# Fitting a nanobody to a halobacterial helix-turn-helix regulator

The chemical problem at this site is how to grip a mostly polar surface. The target, a helix-turn-helix transcriptional regulator from Halobacteria, presents asparagines, carboxylates and an arginine among a few hydrophobic side chains, and a binder has to compensate for the water it strips from them. All structures and outcomes here are computed, so however plausible they look, none is a measurement.

Target sequence: MNDLTGFQRDLLFVCAGHDHPSGQDIKAHIEEYLGGEVNNGRLYPNLDILVEAGLVEKGTLDQRTNYYELTEEGRRAIRQRWAWERRQHSRASDARSDNTVGSSAD

Starting nanobody: QVQLVESGGGLVQAGGSLRLSCAASGSISSIDIIGWYRQAPGKERELVAAIILSSDYTYYADSVKGRFTISRDNAKNTVYLQMNSLKPEDTAVYYCAAQDDDGFSPYWGQGTQVTVSS

Predicted complex (target, then binder):
């Protein structure tokens, strides 16, 4: 996860959110999130990187369409990232609410 | 702006080889992905191969894997597509495209014709 670019990380999360998505399914979802077009020349090399890293597996749907699905390592990587993000948010909240006024004005 | 100039196309017999070049110039420091696309008459433009310049990662479409090789020469700001074992089905106009890492609109070259006769 930490060695991934932001785009690769976003692709990993798109794969997590869908059942046996094709490359074009992933393209549509990432474009919706980013608010702009994503060329195949950006999409497919980065999906291949996730496959080679063992985070995503590439399979075959009918009619010679490939799908991309998280491996167990990919699911673990997502859980790790989400836990880390929750901790960062909680630390910011705790720091703001942990502003203790001296109680012994005595 | 970015300018891309393709060269190296031509007529070749089936089984032969060609090497395409894509020379990049202009404001190229932000370009991270160079891709080769092709378009045959009456067909949609399709991705053939790409290279991610920051990592040297190479990608190939299944139809060309094992026959085509993408490479680069950083000193000349040039990306190459070595095409071996050419088939009549490889006949198309070949375009290179340059993309920012997080950009939405690629820059396109003018294209170079590759014709493979049987």
């Amino acid at each position: 996860m930490n060695d991934l670019t932001g785009f690769q990380r976003d692709l990993l999360f798109v794969c997590a959110g869908h059942d046996h998505p094709s490359g074009q399914d992933i393209k549509a979802h990432i474009e919706e999130y980013l608010g702009g077009e994503v060329n195949n020349g950006r999409l497919y090399p980065n999906l291949d990187i996730l496959v080679e890293a063992g985070l995503v597996e590439k399979g075959t749907l009918d009619q010679r369409t490939n799908y991309y699905e998280l491996t167990e390592e990919g699911r673990r990587a997502i859980r790790q990232r989400w836990a880390w993000e929750r901790r960062q948010h909680s630390r910011a909240s705790d720091a703001r609410s942990d502003n203790t006024v001296g109680s012994s004005a005595d | 702006q970015v300018q891309l100039v393709e060269s190296g196309g031509g007529l070749v017999q089936a089984g032969g080889s060609l090497r395409l070049s894509c020379a990049a110039s202009g404001s190229i420091s932000s370009i991270d992905i160079i891709g080769w696309y092709r378009q045959a008459p009456g067909k949609e433009r399709e991705l053939v191969a790409a290279i991610i310049l920051s990592s040297d990662y190479t990608y190939y479409a299944d139809s060309v894997k094992g026959r085509f090789t993408i490479s680069r020469d950083n000193a000349k700001n040039t990306v190459y597509l070595q095409m071996n074992s050419l088939k009549p089905e490889d006949t198309a106009v070949y375009y290179c495209a340059a993309q920012d890492d997080d950009g939405f609109s690629p820059y396109w070259g003018q294209g170079t014709q590759v014709t493979v006769s049987s």

Numbering is sequential along each chain and follows no antibody scheme. Each candidate is built on the running best and compared with it.

## The CDR2 aromatics and the CDR3 loop

The first candidate is p.Tyr57Leu + p.Pro106Ser. In CDR2, Tyr57 lies against target Asp48, Ile49 and Glu52 and hydrogen-bonds to Glu52, while Pro106 in CDR3 rests on target Asn39. The pair is predicted to weaken binding greatly. No reliable pose emerges, so the damage cannot be assigned to either substitution.

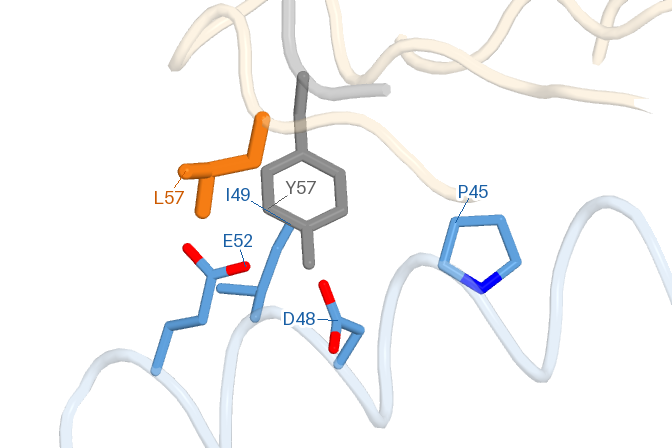
The p.Tyr57Leu site, with the old side chain gray, the new one orange, and target Pro45, Asp48, Ile49 and Glu52 blue. Here and below, any dashes link polar atoms that lie close in one sampled model; a bond that most other predictions lack is treated as absent in the text.

In CDR3, p.Gln99Asp + p.Phe104Val replaces a glutamine hydrogen-bonded to target Asn39 and a ring covering target Leu34 and Gly36. This candidate ranks higher and becomes the running best. Asp99 keeps the hydrogen bond and also fits against Asn39, while Val104 retains only Gly36. A short carboxylate may suit a spot near target Arg42, though either substitution could be responsible.

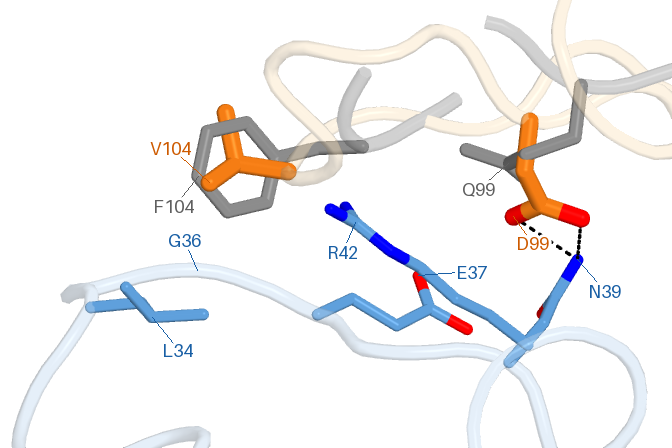
Substitutions p.Gln99Asp + p.Phe104Val beside target Leu34, Gly36, Asn39 and Arg42.

Next is p.Tyr57Phe + p.Tyr59Lys + p.Pro106Arg. Tyr57 bonds to target Glu52, its CDR2 neighbor Tyr59 lies across target Tyr44, Pro45 and Asp48, and Pro106 meets target Glu37 and Asn39. The combination is computed to be highly unfavorable and yields no dependable pose. Losing both tyrosines may loosen the hold on the helix, but the added positive charges are suspects too.

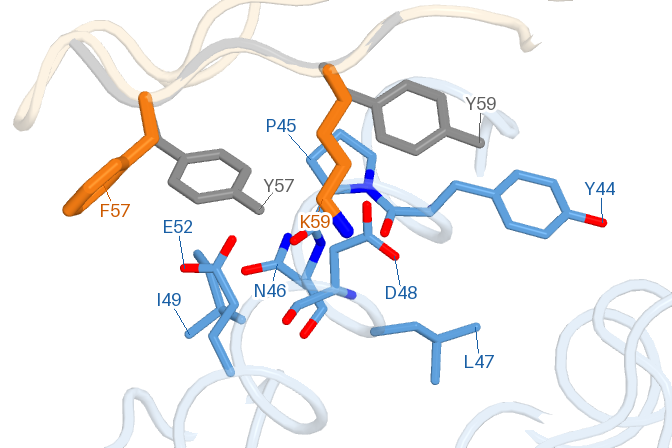
Substitutions p.Tyr57Phe + p.Tyr59Lys overlaid on the earlier pose, with target Tyr44, Pro45, Asp48 and Glu52.

With p.Asp99Asn + p.Gly103Glu, CDR3 changes both its partner for target Asn39 and a glycine that grazes target Glu37, Val38 and Arg42. This is predicted to impair binding. Asn99 keeps the hydrogen bond without the packing, Glu103 finds no lasting partner, and binder Val104 picks up target Glu37. Negative charge may be better placed at 99 than at 103, or the loop may need glycine's flexibility.

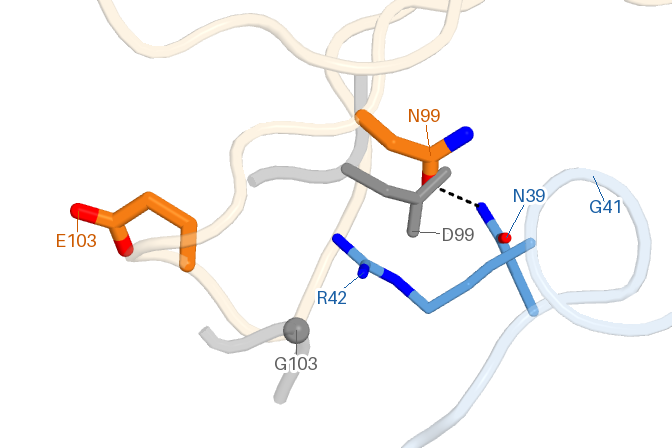
Substitutions p.Asp99Asn + p.Gly103Glu with target Asn39, Gly41 and Arg42.

The candidate p.Tyr59Leu + p.Ala97Leu alters the ring over target Tyr44, Pro45 and Asp48 and a CDR3 alanine just within reach of target Asn39. It ranks far lower, and its placement is uncertain. Leucine may be a poor stand-in for a flat ring, or too bulky at 97.

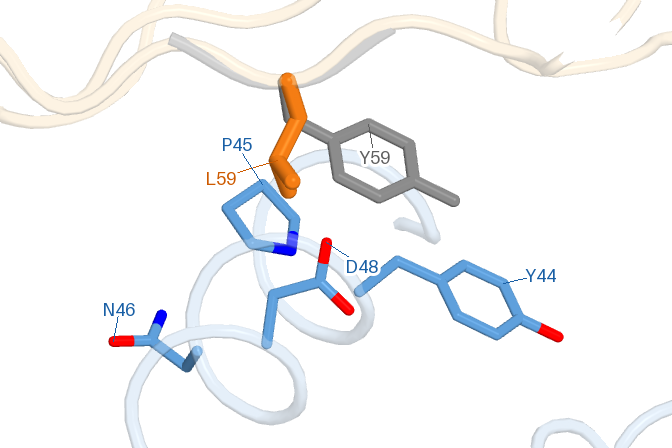
Substitution p.Tyr59Leu overlaid on the earlier pose, near target Tyr44, Pro45 and Asp48.

In p.Ile33Leu + p.Tyr59Phe, a CDR1 isoleucine touching target Arg42 changes its branching, and the ring on target Tyr44, Pro45 and Asp48 loses its hydroxyl. Together they are expected to hurt badly. Both are chemically conservative, and without a trustworthy pose the contacts offer no explanation.

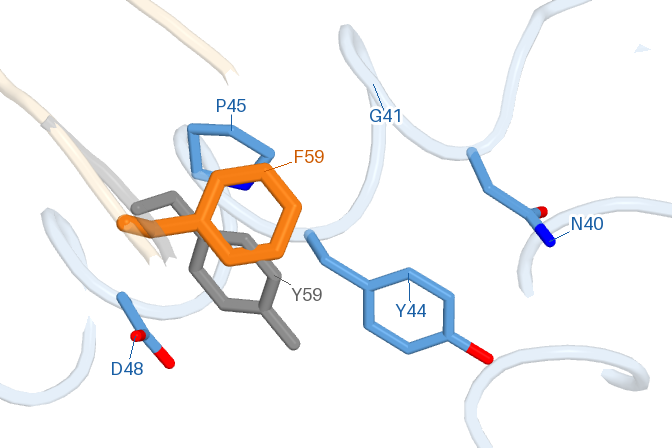
Substitution p.Tyr59Phe superposed on the earlier pose, by target Tyr44, Pro45 and Asp48.

On its own, p.Tyr59Gln swaps that same helix-facing ring for a flexible amide. Predicted binding weakens sharply, and no convincing complex forms. This isolates binder position 59 and suggests that polarity alone cannot replace tyrosine's broad face.

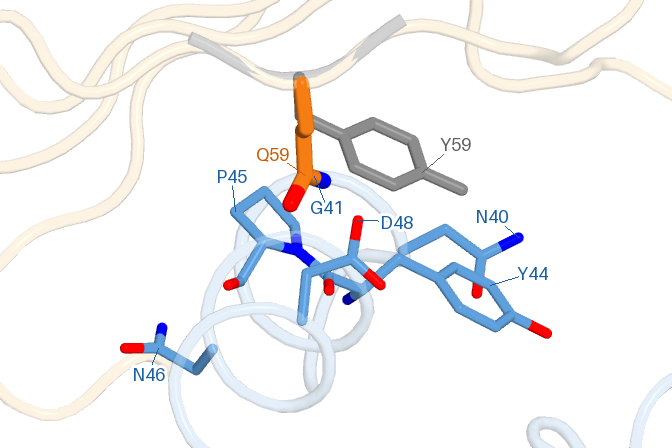
Substitution p.Tyr59Gln laid onto the earlier pose, with target Tyr44, Pro45 and Asp48.

The candidate p.Ile52Val + p.Asp99Glu + p.Gly103Ala shortens a CDR2 contact with target Pro45, lengthens the acid on target Asn39, and adds a methyl where CDR3 brushes target Glu37, Val38 and Arg42. It ranks much lower and has no reliable pose. Since charge is conserved, shape or loop geometry is the likelier cause.

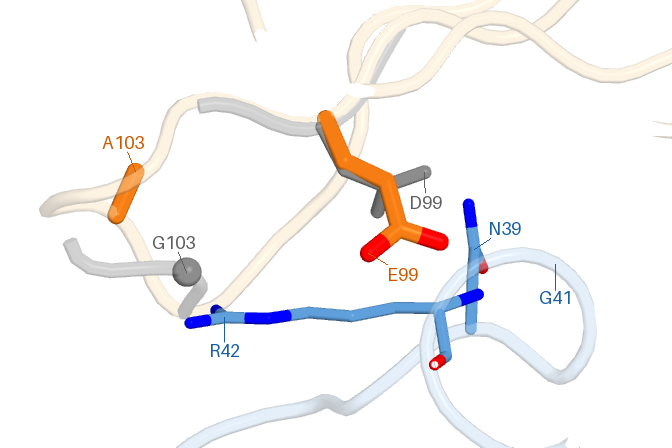
Substitutions p.Asp99Glu + p.Gly103Ala on the earlier pose, beside target Asn39, Gly41 and Arg42.

## Around target Arg42 and along its helix

The single substitution p.Ile33Thr puts a smaller, polar side chain where isoleucine leans on target Arg42. It is predicted to strengthen binding greatly and is carried forward. Thr33 still touches the arginine, which now also forms a salt bridge with binder Asp32 and contacts binder Asp99. That aspartate adds a hydrogen bond to the backbone of target Asn39. Threonine probably leaves room for the arginine to settle among the acids.

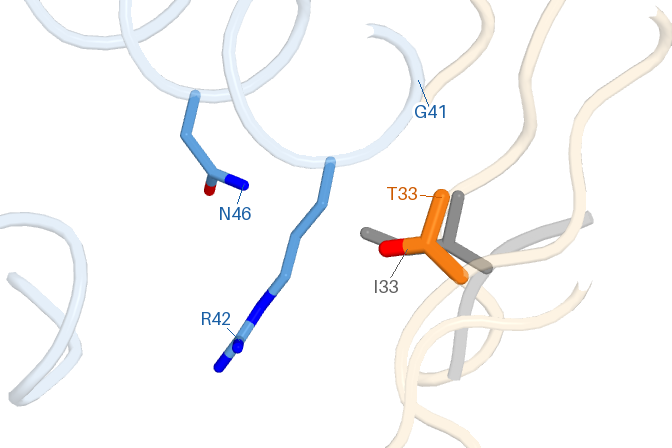
Substitution p.Ile33Thr with target Gly41, Arg42 and Asn46.

Then p.Thr33His + p.Asp99Ser replaces two neighbors of target Arg42, including the acid bonded to target Asn39. The result is computed to be strongly unfavorable. His33 bonds to Asn39 and meets target Gly41 and Arg42, but Ser99 only skims the arginine. Binder Tyr37 and Trp108 lose their packing against Asn39, and binder Asp100 loses its backbone bond to Arg42. Histidine apparently cannot make up for the disturbed network.

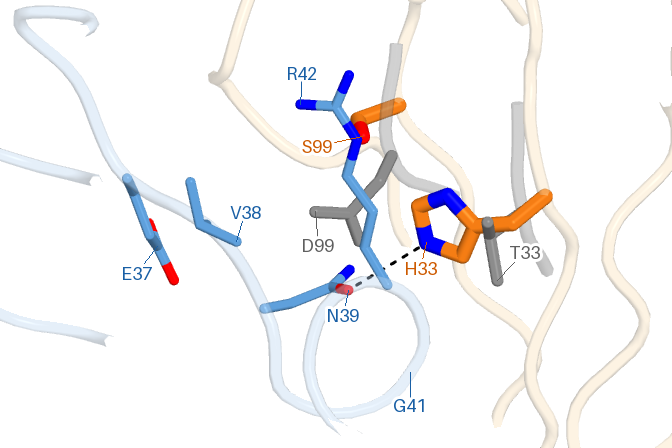
Substitutions p.Thr33His + p.Asp99Ser near target Asn39, Gly41 and Arg42.

At the same positions facing target Arg42 and Asn39, p.Thr33Trp + p.Asp99Gln installs larger residues. It ranks far below the running best. The pose shifts, and although both newcomers touch Arg42, its salt bridge with binder Asp32 disappears. Trp33 takes over binder Tyr37's hydrogen bond to the backbone of target Gly41. Added bulk and lost charge may both contribute.

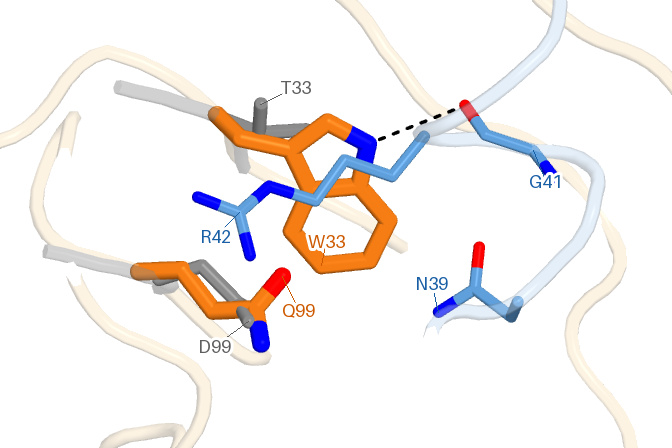
Substitutions p.Thr33Trp + p.Asp99Gln by target Asn39, Gly41 and Arg42, with the old binder laid onto the new pose.

With p.Tyr57Lys + p.Pro106Arg, cations replace the ring on target Pro45, Ile49 and Glu52 and the proline on target Glu37 and Asn39. This is predicted to impair binding severely, leaving no credible pose. Nearby glutamates seem insufficient reason to trade rigid packing groups for flexible positive ones.

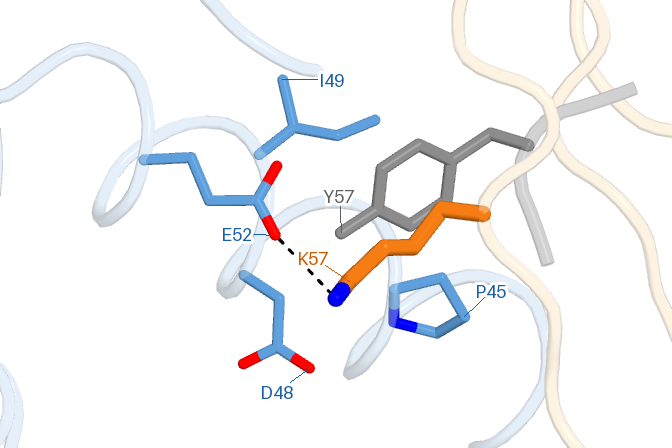
Substitution p.Tyr57Lys with target Pro45, Asp48, Ile49 and Glu52.

The pair p.Thr33Met + p.Tyr57Phe lengthens the residue beside target Arg42 and removes the hydroxyl bonded to target Glu52. It is expected to hurt a great deal. The nanobody docks differently, with Met33 on target Thr5 and Ile49 and Phe57 touching only Glu52. One or both lost hydroxyl-bearing residues probably help set the orientation.

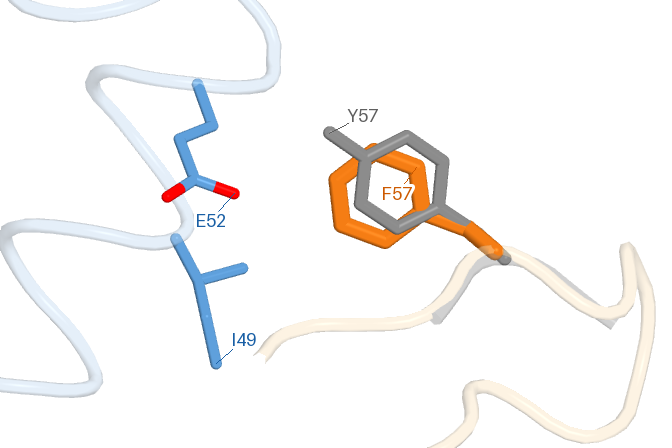
Substitution p.Tyr57Phe by target Ile49 and Glu52, with the old binder laid onto the new pose.

## The rim and the central contacts

In p.Ser55Gln + p.Asp100Tyr + p.Asp101Glu, the CDR2 serine has no steady partner, while both CDR3 aspartates make backbone hydrogen bonds to target Arg42. The candidate is predicted to improve binding and becomes the running best. Gln55 hydrogen-bonds to target Gln8, Tyr100 preserves the backbone bond, Glu101 hardly reaches Arg42, and binder Asp32 gains packing against it. Glutamine's longer reach is a plausible cause, but it is never tested alone.

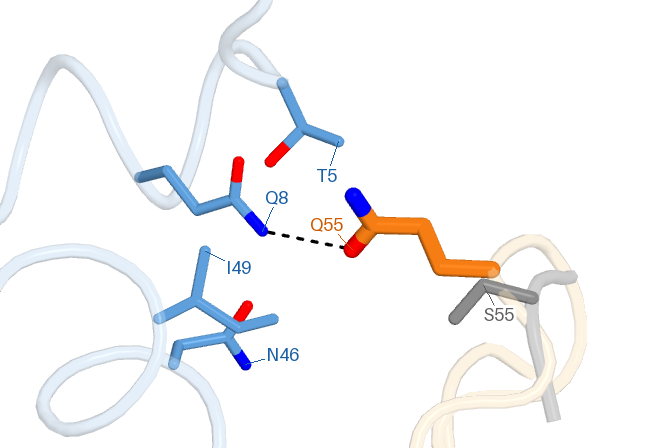
Substitution p.Ser55Gln with target Thr5, Gln8, Asn46 and Ile49.

Next, p.Asp32Tyr + p.Tyr59Lys replaces CDR1's salt-bridge partner for target Arg42 and the ring on target Tyr44, Pro45 and Asp48. It ranks lower. Tyr32 touches Arg42 and bonds to target Thr5 and Asn46, while Lys59 keeps the ring's neighbors and forms a salt bridge with Asp48. These new interactions are apparently worth less than those they replace.

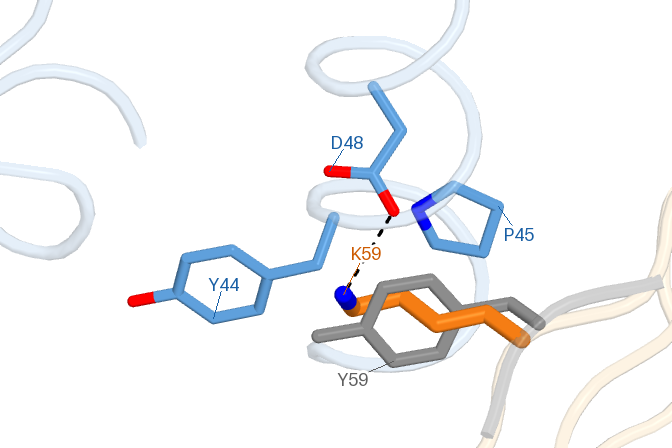
Substitution p.Tyr59Lys beside target Tyr44, Pro45 and Asp48.

The substitution p.Ile28Thr changes a CDR1 residue with no persistent target contact. Its ranking is essentially unchanged, so isoleucine stays. Thr28 is equally unengaged, which likely explains the indifference.

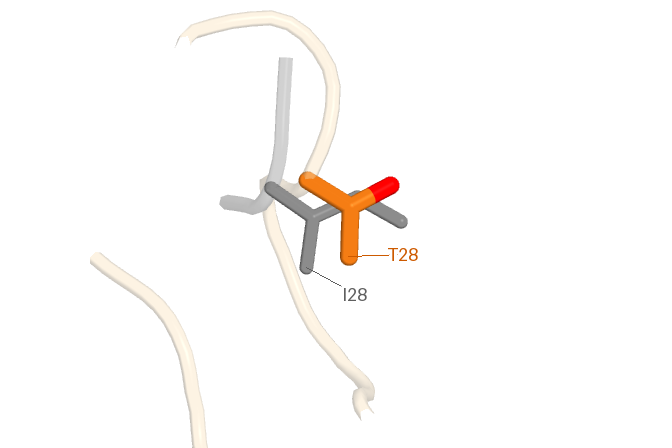
Substitution p.Ile28Thr, with no target residue close enough to draw.

With p.Asp99Tyr, a large ring replaces the acid that bonds to target Asn39 and touches target Arg42. This is computed to be very unfavorable. The binder adopts another pose, in which Tyr99 lies on target Gly41, Tyr44 and Pro45 and bonds to target Asp48. The original polar niche probably cannot accommodate it.

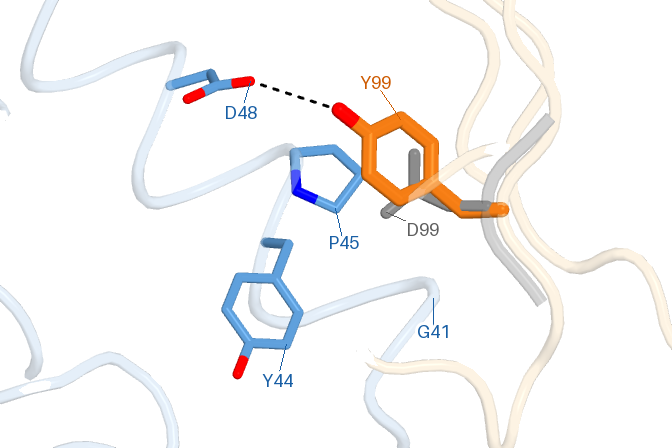
Substitution p.Asp99Tyr by target Gly41, Tyr44, Pro45 and Asp48, with the old binder laid onto the new pose.

Further along CDR3, p.Asp102Ile removes an acid that touches target Leu34 and forms a salt bridge with target Arg42, but also sits near target Asp10. Predicted binding stays about level, and the aspartate is retained. Ile102 makes no stable contact, and binder Asp32 loses its packing against Arg42. Relief of the repulsion from Asp10 may offset the lost attraction.

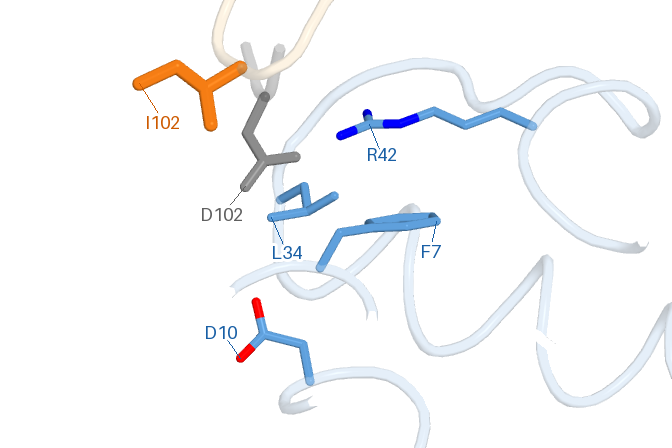
Substitution p.Asp102Ile with target Phe7, Asp10, Leu34 and Arg42.

The candidate p.Asp99Leu + p.Pro106His changes the acid on target Asn39 and Arg42 and the proline on target Glu37 and Asn39. It is predicted to weaken binding. Leu99 fits against target Asn39, Gly41 and Arg42 without hydrogen bonds, and His106 only brushes Asn39. Binder Asp32 and Thr33 let go of Arg42. New hydrogen bonds from binder Tyr37 to Asn39 and binder Tyr57 to target Asp48 seem unable to cover those losses.

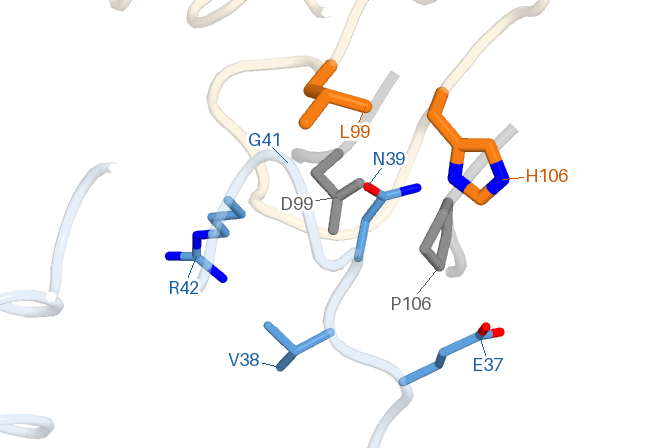
Substitutions p.Asp99Leu + p.Pro106His near target Glu37, Asn39, Gly41 and Arg42.

## The interface as a whole

The best design carries p.Ile33Thr + p.Ser55Gln + p.Gln99Asp + p.Asp100Tyr + p.Asp101Glu + p.Phe104Val. It ranks far higher than the start, and its interface is predicted with confidence.

Final sequence: QVQLVESGGGLVQAGGSLRLSCAASGSISSIDTIGWYRQAPGKERELVAAIILSQDYTYYADSVKGRFTISRDNAKNTVYLQMNSLKPEDTAVYYCAADYEDGVSPYWGQGTQVTVSS

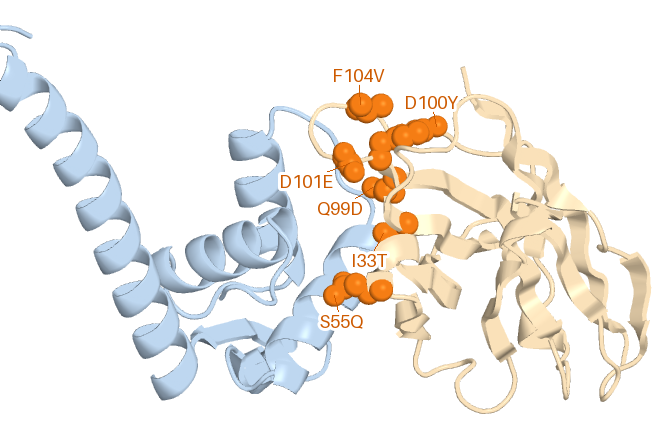
The final complex, with the target pale blue, the binder pale orange, and side chains that differ from the start as orange spheres.

The predictions favor compact polar residues around target Asn39 and Arg42: threonine at binder position 33, the only gain isolated to one substitution, and aspartates at 32 and 99. Binder framework residues border this patch, with Tyr37 and Leu47 on target Gly41 and Trp108 on target Asn39.

Along the target helix, they favor keeping binder Tyr59 over target Tyr44, Pro45 and Asp48. Binder Tyr57, Ile52 and Pro106 also look worth keeping, as does Gln55 for its reach to target Gln8, although that evidence comes from combined substitutions. Binder positions 28 and 102 each tolerate the one replacement tried.

The things to avoid, by these predictions, are bulky side chains at 33 or 99, loss of the short acid at 99, and trading the CDR2 tyrosines for lysines simply because the target is acidic.